# Designing a minibinder against dephospho-CoA kinase

This site asks a binder to cover greasy side chains set among lysines and arginines, while also meeting a glycine-rich loop that offers mostly backbone. It belongs to dephospho-CoA kinase from Eubacteriales, the enzyme that completes coenzyme A synthesis.

Target sequence: MMQNNIKVLGITGGIGSGKSAVLRYISTKKGTYIVEADALAKSLMSCGTELYKDIVDAFGNDILCEDGSFDREKFGKIVFADSEKLKKLNSLVHPSVKNHIKGLIKEAKEGTLLNSRDEKISLFVIEAALLIEDGYKKICDKICYIYADRDIRIERLRDGRGYSKEKSISVMNSQKSDDFYKDNTEYLVDNSGDLERTKAYVDDMIMELFG

Starting binder, with 70 residues and four helices: DDDELYNLVLILYHLSDDEDEEEFIEFLESLFEEVDSEEFKEFLREKGYGDDPEDIKDFLDELVAYVYDD

A model of the two together, with the target as the first chain:
Amino acid sequence: MMQNNIKVLGITGGIGSGKSAVLRYISTKKGTYIVEADALAKSLMSCGTELYKDIVDAFGNDILCEDGSFDREKFGKIVFADSEKLKKLNSLVHPSVKNHIKGLIKEAKEGTLLNSRDEKISLFVIEAALLIEDGYKKICDKICYIYADRDIRIERLRDGRGYSKEKSISVMNSQKSDDFYKDNTEYLVDNSGDLERTKAYVDDMIMELFG
Amino acid sequence: DDDELYNLVLILYHLSDDEDEEEFIEFLESLFEEVDSEEFKEFLREKGYGDDPEDIKDFLDELVAYVYDD
């Protein structure tokens, strides 16, 4: 069987680090395929999907509106009230997302997955806020930490999301430390400065990943 | 577990027409108050939070930040 050689790169980083800008630049590279895990999870819970059916089987029709869509208030009440139901929900969602991603990687290796430019995949990218915590290290060849200076993150959160300095500090302090990310990743892209500096970090990383 | 609650918040976000982050947080606060679960209050205390409405909001701010991350 002919195999298409690919690299699987994980992308993660704290709030306000600018992951979207880095992903946008990576997407300009030939043969890239980018999966944002949150967006994938959403699509897998649409009516008619296997995950949707599994959730309905586990929780019953009480979580549904008449049209078959999920009733967010009923769903939330049932799951918030019972930690066993929360565990059940996660036992359905996490494997479904990971298995779908593994299927896409298999298609990429077989040369049957094409990106939006009709290119075969050489760089498969997985982005998630909780990438390491959700156990993606075994799926990725390497993981990149998107870093930004604390003061820069505070400014970006204020300008982009309207956070007060106090809220930004509170949220940033609730996330994993720089040391946690550095201990669990192979690459760091510093997105504190201008775009050309960030691009240089990305280009160096990609050269090393394929080198 | 943080990733378990994150997935629930993500699902509720995708089921919501609310575009405003603060309105979504208010929905979650209302949900927690109505459920009034001692189990979740104990979980919050184990994480180092109090269990009054302001403490619950601080915890929800943490979770919602991941959903609205850039």

All structures and binding effects described here are computed, and none is measured in a laboratory. Each trial mutates the template, meaning the best design so far. Mutated residues belong to the binder, and the partners they contact belong to the target.

## Trial 1

Problem: S16, just after helix 1, lies against target R72 and hydrogen-bonds to it. What does S16G do?

Solution: It ranks higher and becomes the template. Glycine hardly reaches R72, so contacts do not explain the gain. Its flexible backbone may suit this turn.

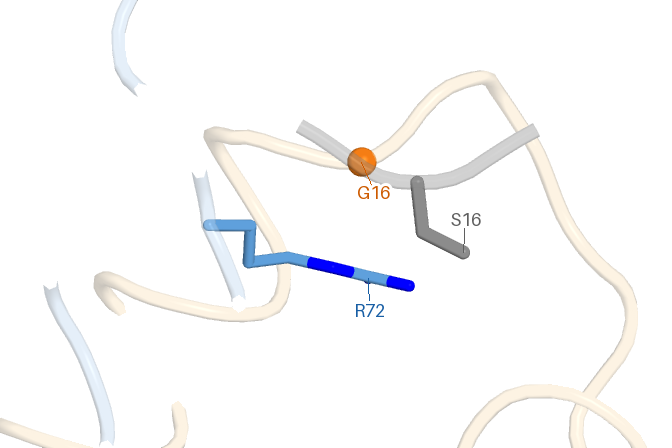
S16G beside target R72, with the old side chain gray, the new orange and target residues blue. Only one of the repeated predictions is pictured each time, with dashes for its possible hydrogen bonds; the text goes by what most predictions agree on, which may be fewer bonds.

## Trial 2

Problem: F32 in helix 2 rests on target F80, while A65 in helix 4 touches V171 and hydrogen-bonds through its backbone to R161. How does F32V+A65S fare?

Solution: Predicted affinity holds level, and the template stays. Valine still reaches F80, while serine keeps the R161 bond, touches I15 and hydrogen-bonds to Q175. Losses elsewhere may offset these additions.

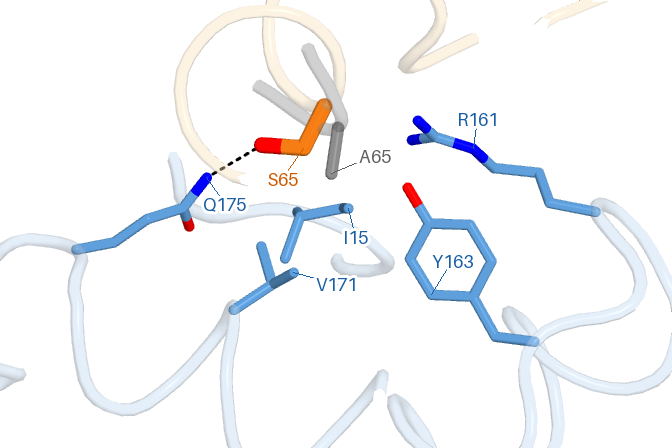
A65S among target I15, R161, V171 and Q175.

## Trial 3

Problem: In the binder's tail, Y68 grazes target R161 and D69 forms a salt bridge with K19. What follows from Y68F+D69S?

Solution: The pair is predicted to be harmless but is not kept. Phenylalanine settles against R161 and serine hydrogen-bonds to K19, perhaps compensating for the lost bridge.

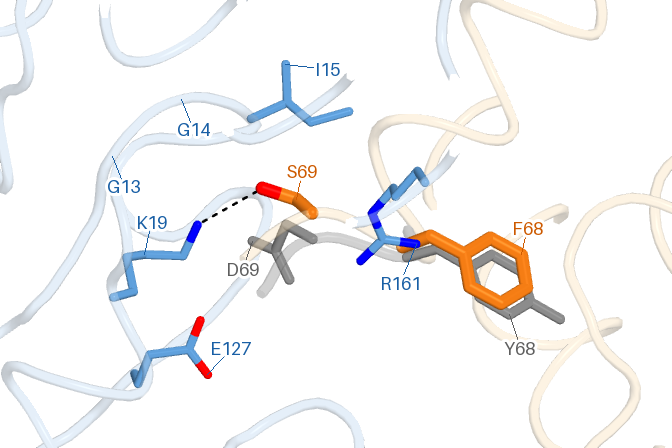
Y68F+D69S near target I15, K19 and R161.

## Trial 4

Problem: L15 in helix 1 contacts target F70, R72 and F75, and E21 in helix 2 pairs with R161 and hydrogen-bonds to Y163. Where does L15Y+E21Y rank?

Solution: About level with the template, which stays. Binder Y15 meets M45 and bonds to the F70 backbone, while Y21 leans on R161 and keeps the Y163 bond. The exchanges apparently balance.

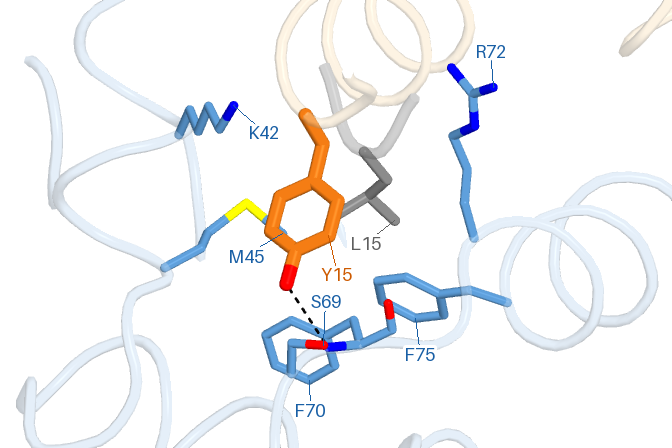
L15Y among target M45, F70, R72 and F75.

## Trial 5

Problem: In helix 1, N7 hydrogen-bonds to target H94 and H14 contacts D38 and K42. The tail's D69 pairs with K19. What does N7R+H14N+D69N bring?

Solution: A predicted gain, and a new template. Binder R7 forms a salt bridge with D134, and N14 retains a bond to the D38 backbone. Binder N69 bonds to Q175 and the backbone of G13 and I15; unlike aspartate, its side chain can donate hydrogen bonds. These polar matches may help, but no mutation is isolated.

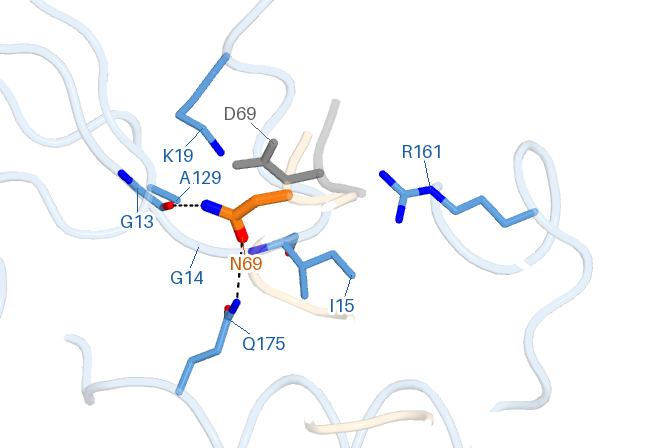
D69N beside target G13, I15, K19 and Q175.

## Trial 6

Problem: V9 in helix 1 only brushes target F80, as F24 in helix 2 does R72. What happens with V9L+F24W?

Solution: Predicted affinity falls sharply, and both are discarded. Each larger residue now rests against its partner, but binder D18, V35 and D70 lose contacts. The added bulk may disturb how the helices fit together.

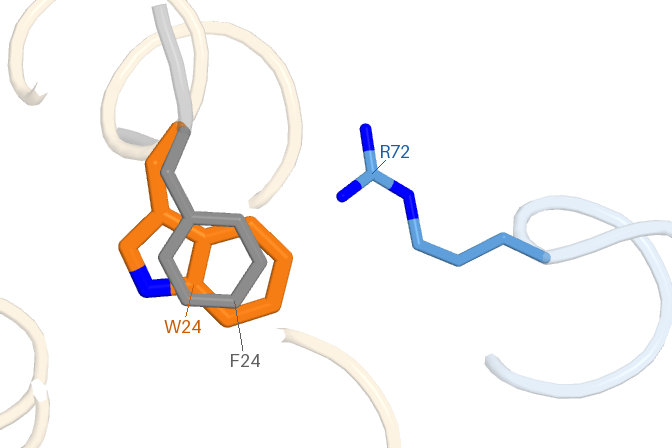
F24W beside target R72.

## Trial 7

Problem: F40 in helix 3 has no lasting contact with the target. Does F40L matter?

Solution: It is predicted to be harmless, leaving the template unchanged. Leucine only skims target F80, suggesting that this position contributes little directly.

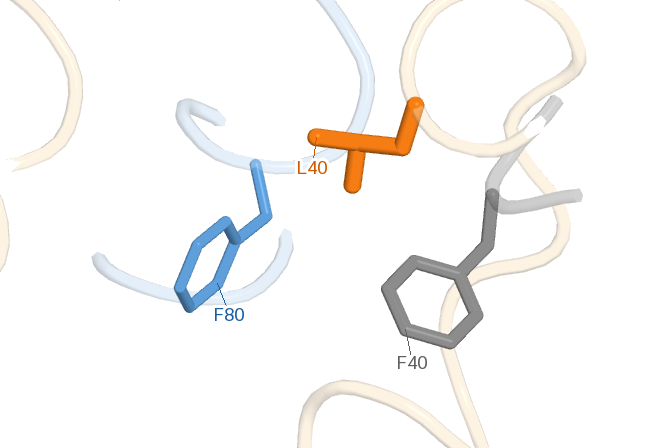
F40L near target F80, with the old binder overlaid on the new pose.

## Trial 8

Problem: E34 in helix 2 pairs with target K77 but lies near the like-charged E73. The backbone of binder Y68 bonds to R161. How does E34A+Y68I compare?

Solution: It underperforms in silico and is dropped. Isoleucine keeps the backbone bond, whereas alanine scarcely reaches K77. Losing that bridge may outweigh the relief from repulsion, though Y68I could share responsibility.

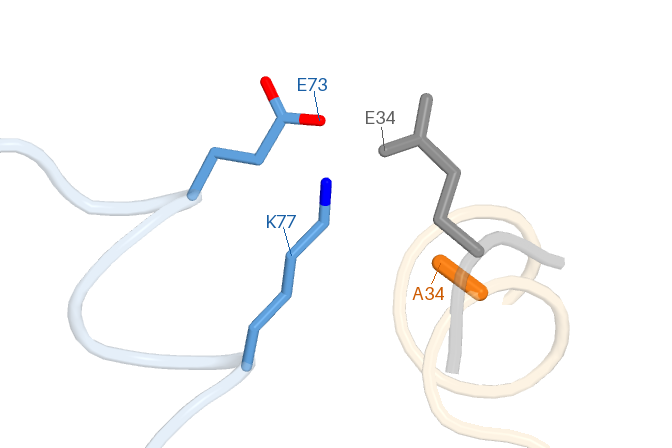
E34A beside target E73 and K77.

## Trial 9

Problem: D18, in the loop after helix 1, forms a salt bridge with target K42. What does D18E change?

Solution: The ranking barely moves, so aspartate stays. Glutamate loses the bridge, which suggests that this pairing is dispensable.

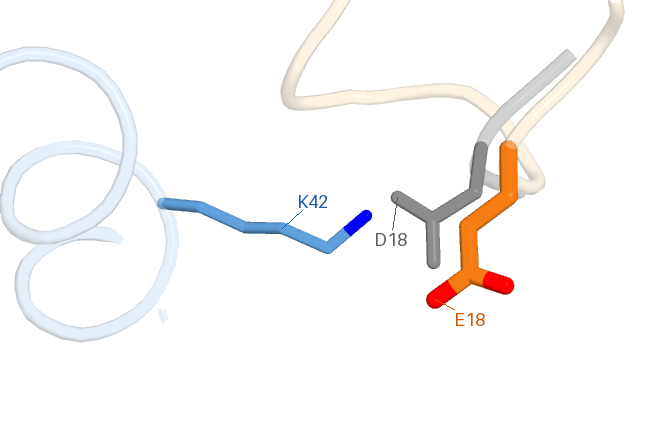
D18E beside target K42.

## Trial 10

Problem: E4 in helix 1 hydrogen-bonds to target N90, E39 in helix 3 grazes A81, and Y66 in helix 4 covers L130 and Q175. What comes of E4F+E39W+Y66V?

Solution: Predicted affinity is about the same, and the template stands. Phenylalanine meets L86, tryptophan spreads over F80, S83 and L86, and valine keeps only L130. New hydrophobic contact may balance lost polar bonds.

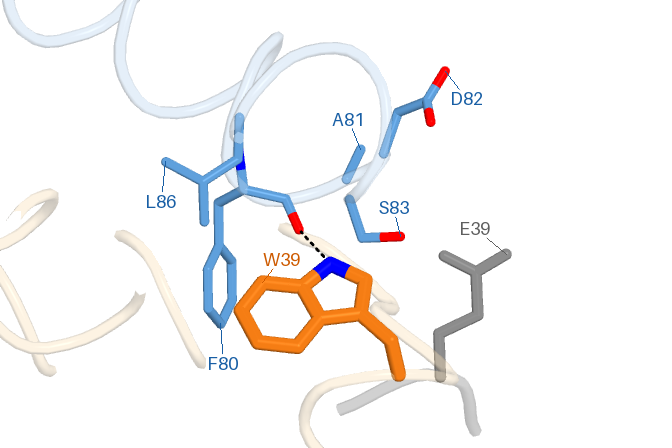
E39W near target F80, S83 and L86, with the old binder overlaid on the new pose.

## Trial 11

Problem: In helix 1, D3 pairs with target K176 but sits near the acidic E133, and L8 contacts V79, F80 and L86. How does D3N+L8A fare?

Solution: It outperforms the template in silico and replaces it. Asparagine rests on L130 and E133 without charge repulsion. Alanine still touches F80 and L86, and its backbone bonds to N90. Removing the charge, letting the helix settle closer, or both could explain this.

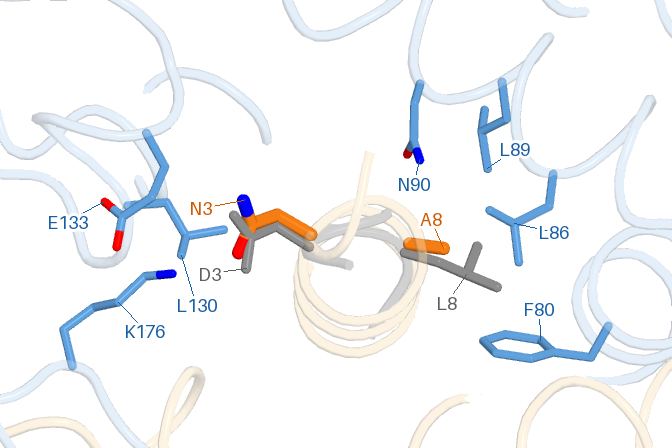
D3N+L8A among target F80, L86, N90, L130 and E133.

## Trial 12

Problem: D61 in helix 4 forms a salt bridge with target K167. What does D61E do?

Solution: It is predicted to be harmful and is rejected. The bridge survives, but binder E21 loses its pairing with R161, and binder F43 leaves L86. The longer side chain may shift the binder's seating.

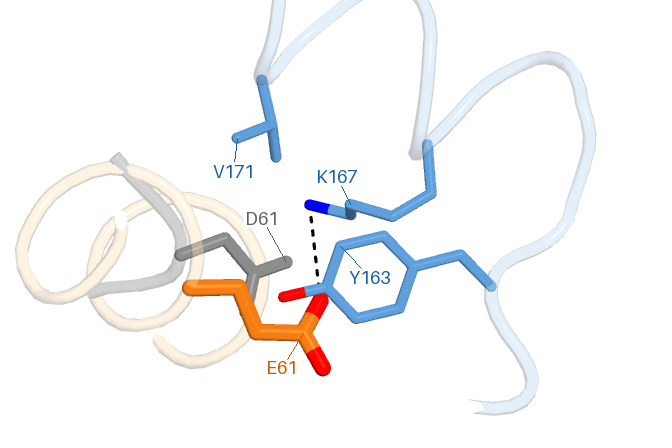
D61E near target Y163, K167 and V171.

## Trial 13

Problem: Y6 in helix 1 lies on target L130, and the tail's Y68 bonds through its backbone to R161. Where does Y6I+Y68F rank?

Solution: Lower, so both tyrosines stay. Those contacts persist, but binder N3 slips off E133 and E4 off K87. Since Y68F is tolerated in trial 3, Y6I is the likelier cause, though it is not tested alone.

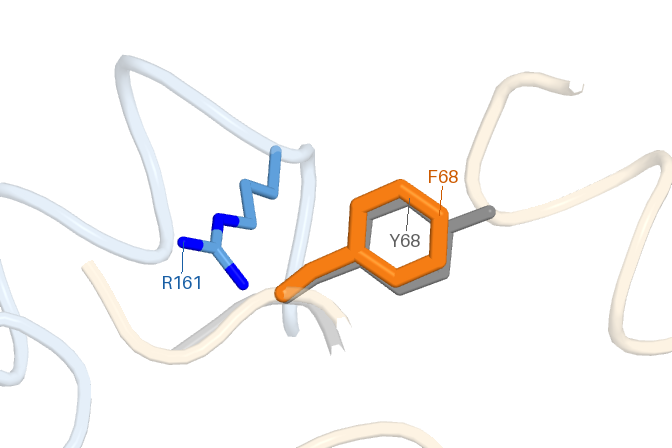
Y68F beside target R161.

## Trial 14

Problem: V35 in helix 2 touches target K77, F80 and A81. In helix 4, E62 meets S174 and the A65 backbone bonds to Q175. What does V35T+E62M+A65G yield?

Solution: A predicted loss, so none is kept. Threonine retains only K77, methionine still meets S174, and glycine makes little contact. Reduced hydrophobic cover or a floppier helix could be responsible.

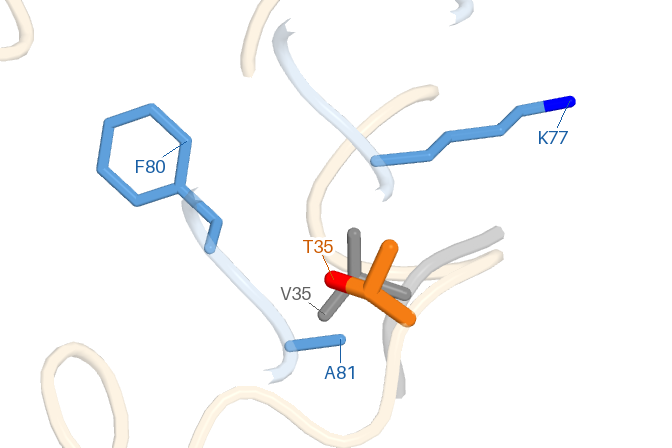
V35T beside target K77, F80 and A81.

## Trial 15

Problem: Binder F40 now grazes target F80, while D61 pairs with K167. What happens with F40L+D61E?

Solution: The combination ranks lower and is set aside. Leucine makes no stable contact, glutamate keeps its bridge, and the losses of trial 12 recur. Together with trial 7, this points to D61E.

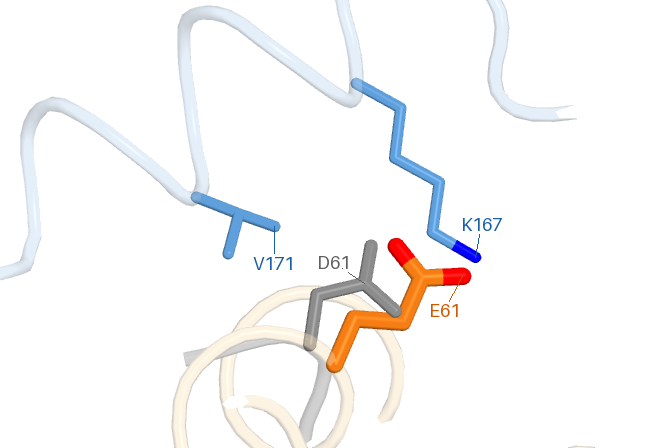
D61E beside target K167 and V171.

## Trial 16

Problem: L5 in helix 1 rests on target F80, and E62 in helix 4 on S174. How does L5I+E62M compare?

Solution: Predicted affinity falls, and the template stays. Both residues keep their partners, although binder N3 loses E133. The contacts do not reveal which mutation is responsible.

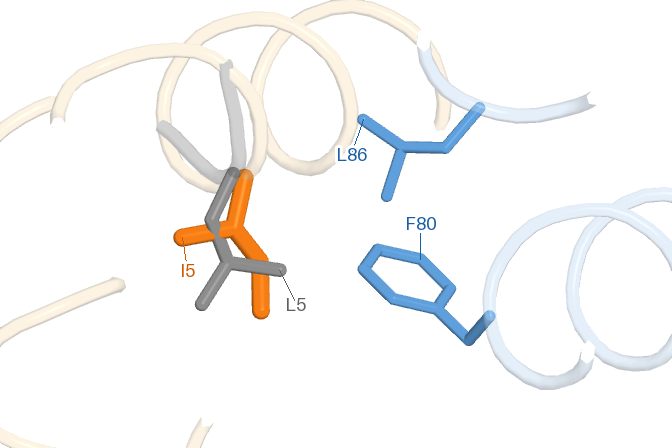
L5I near target F80 and L86.

## Trial 17

Problem: With binder L5 lying against target F80, what does L5I do alone?

Solution: It underperforms in silico and is dropped, so it could account for trial 16. The unchanged contacts offer no explanation, but isoleucine branches close to the backbone and may suit this helix less well.

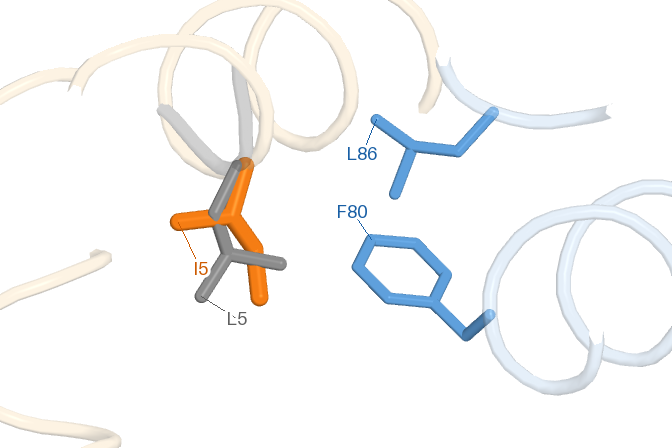
L5I beside target F80 and L86.

## Trial 18

Problem: L12 in helix 1 contacts target R72, G76 and F80, and F32 in helix 2 also meets F80. What results from L12F+F32W?

Solution: The pair is predicted to be harmful and is not adopted. Binder F12 additionally reaches F75, V79 and L89, but W32 loses its hold on the target. Crowding at either position may outweigh the wider contact.

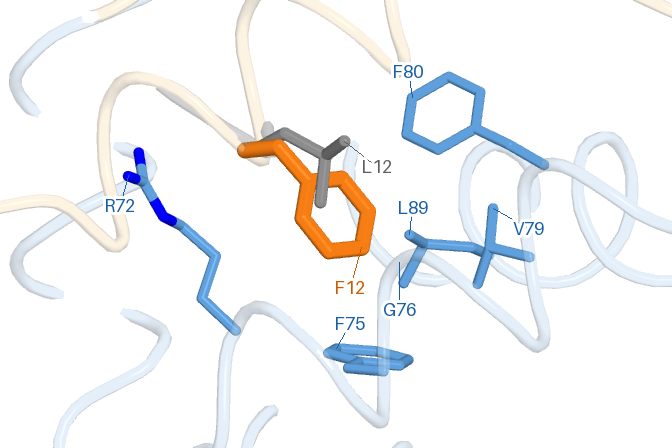
L12F among target R72, F75, V79, F80 and L89.

## What this target wants

The best design is the template from trial 11, carrying D3N+N7R+L8A+H14N+S16G+D69N. It ranks far higher than the start, and its interface is predicted with confidence.

Final sequence: DDNELYRAVLILYNLGDDEDEEEFIEFLESLFEEVDSEEFKEFLREKGYGDDPEDIKDFLDELVAYVYND

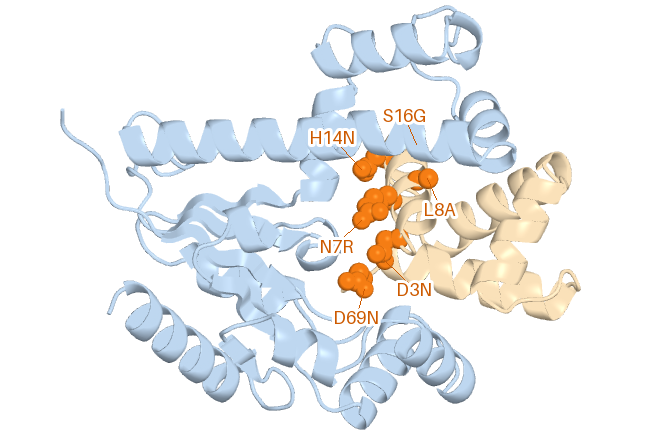
The final complex, with the target pale blue, the binder pale orange and side chains that differ from the start as orange spheres.

The predictions favor a hydrophobic face of moderate bulk. Binder L5, A8, V9, L12, F32, V35 and F43 surround target F80, binder I11 and L15 cover target M45, and binder Y6 and Y66 meet target L130.

Around that face, the favored design matches charges: binder R7 with target D134, and binder E34 and D61 with target K77 and K167. It has glycine at binder position 16 and neutral amides at 3, 14 and 69, with N69 and D70 hydrogen-bonding into the target's glycine-rich loop. Of the retained mutations, only S16G is tested alone.

The predictions argue against isoleucine at binder position 5 and glutamate at 61. They also disfavor enlarging 9 with 24, or 12 with 32, and, less specifically, combinations that strip contacts from 34 or 35. Extra contact alone does not ensure higher predicted affinity.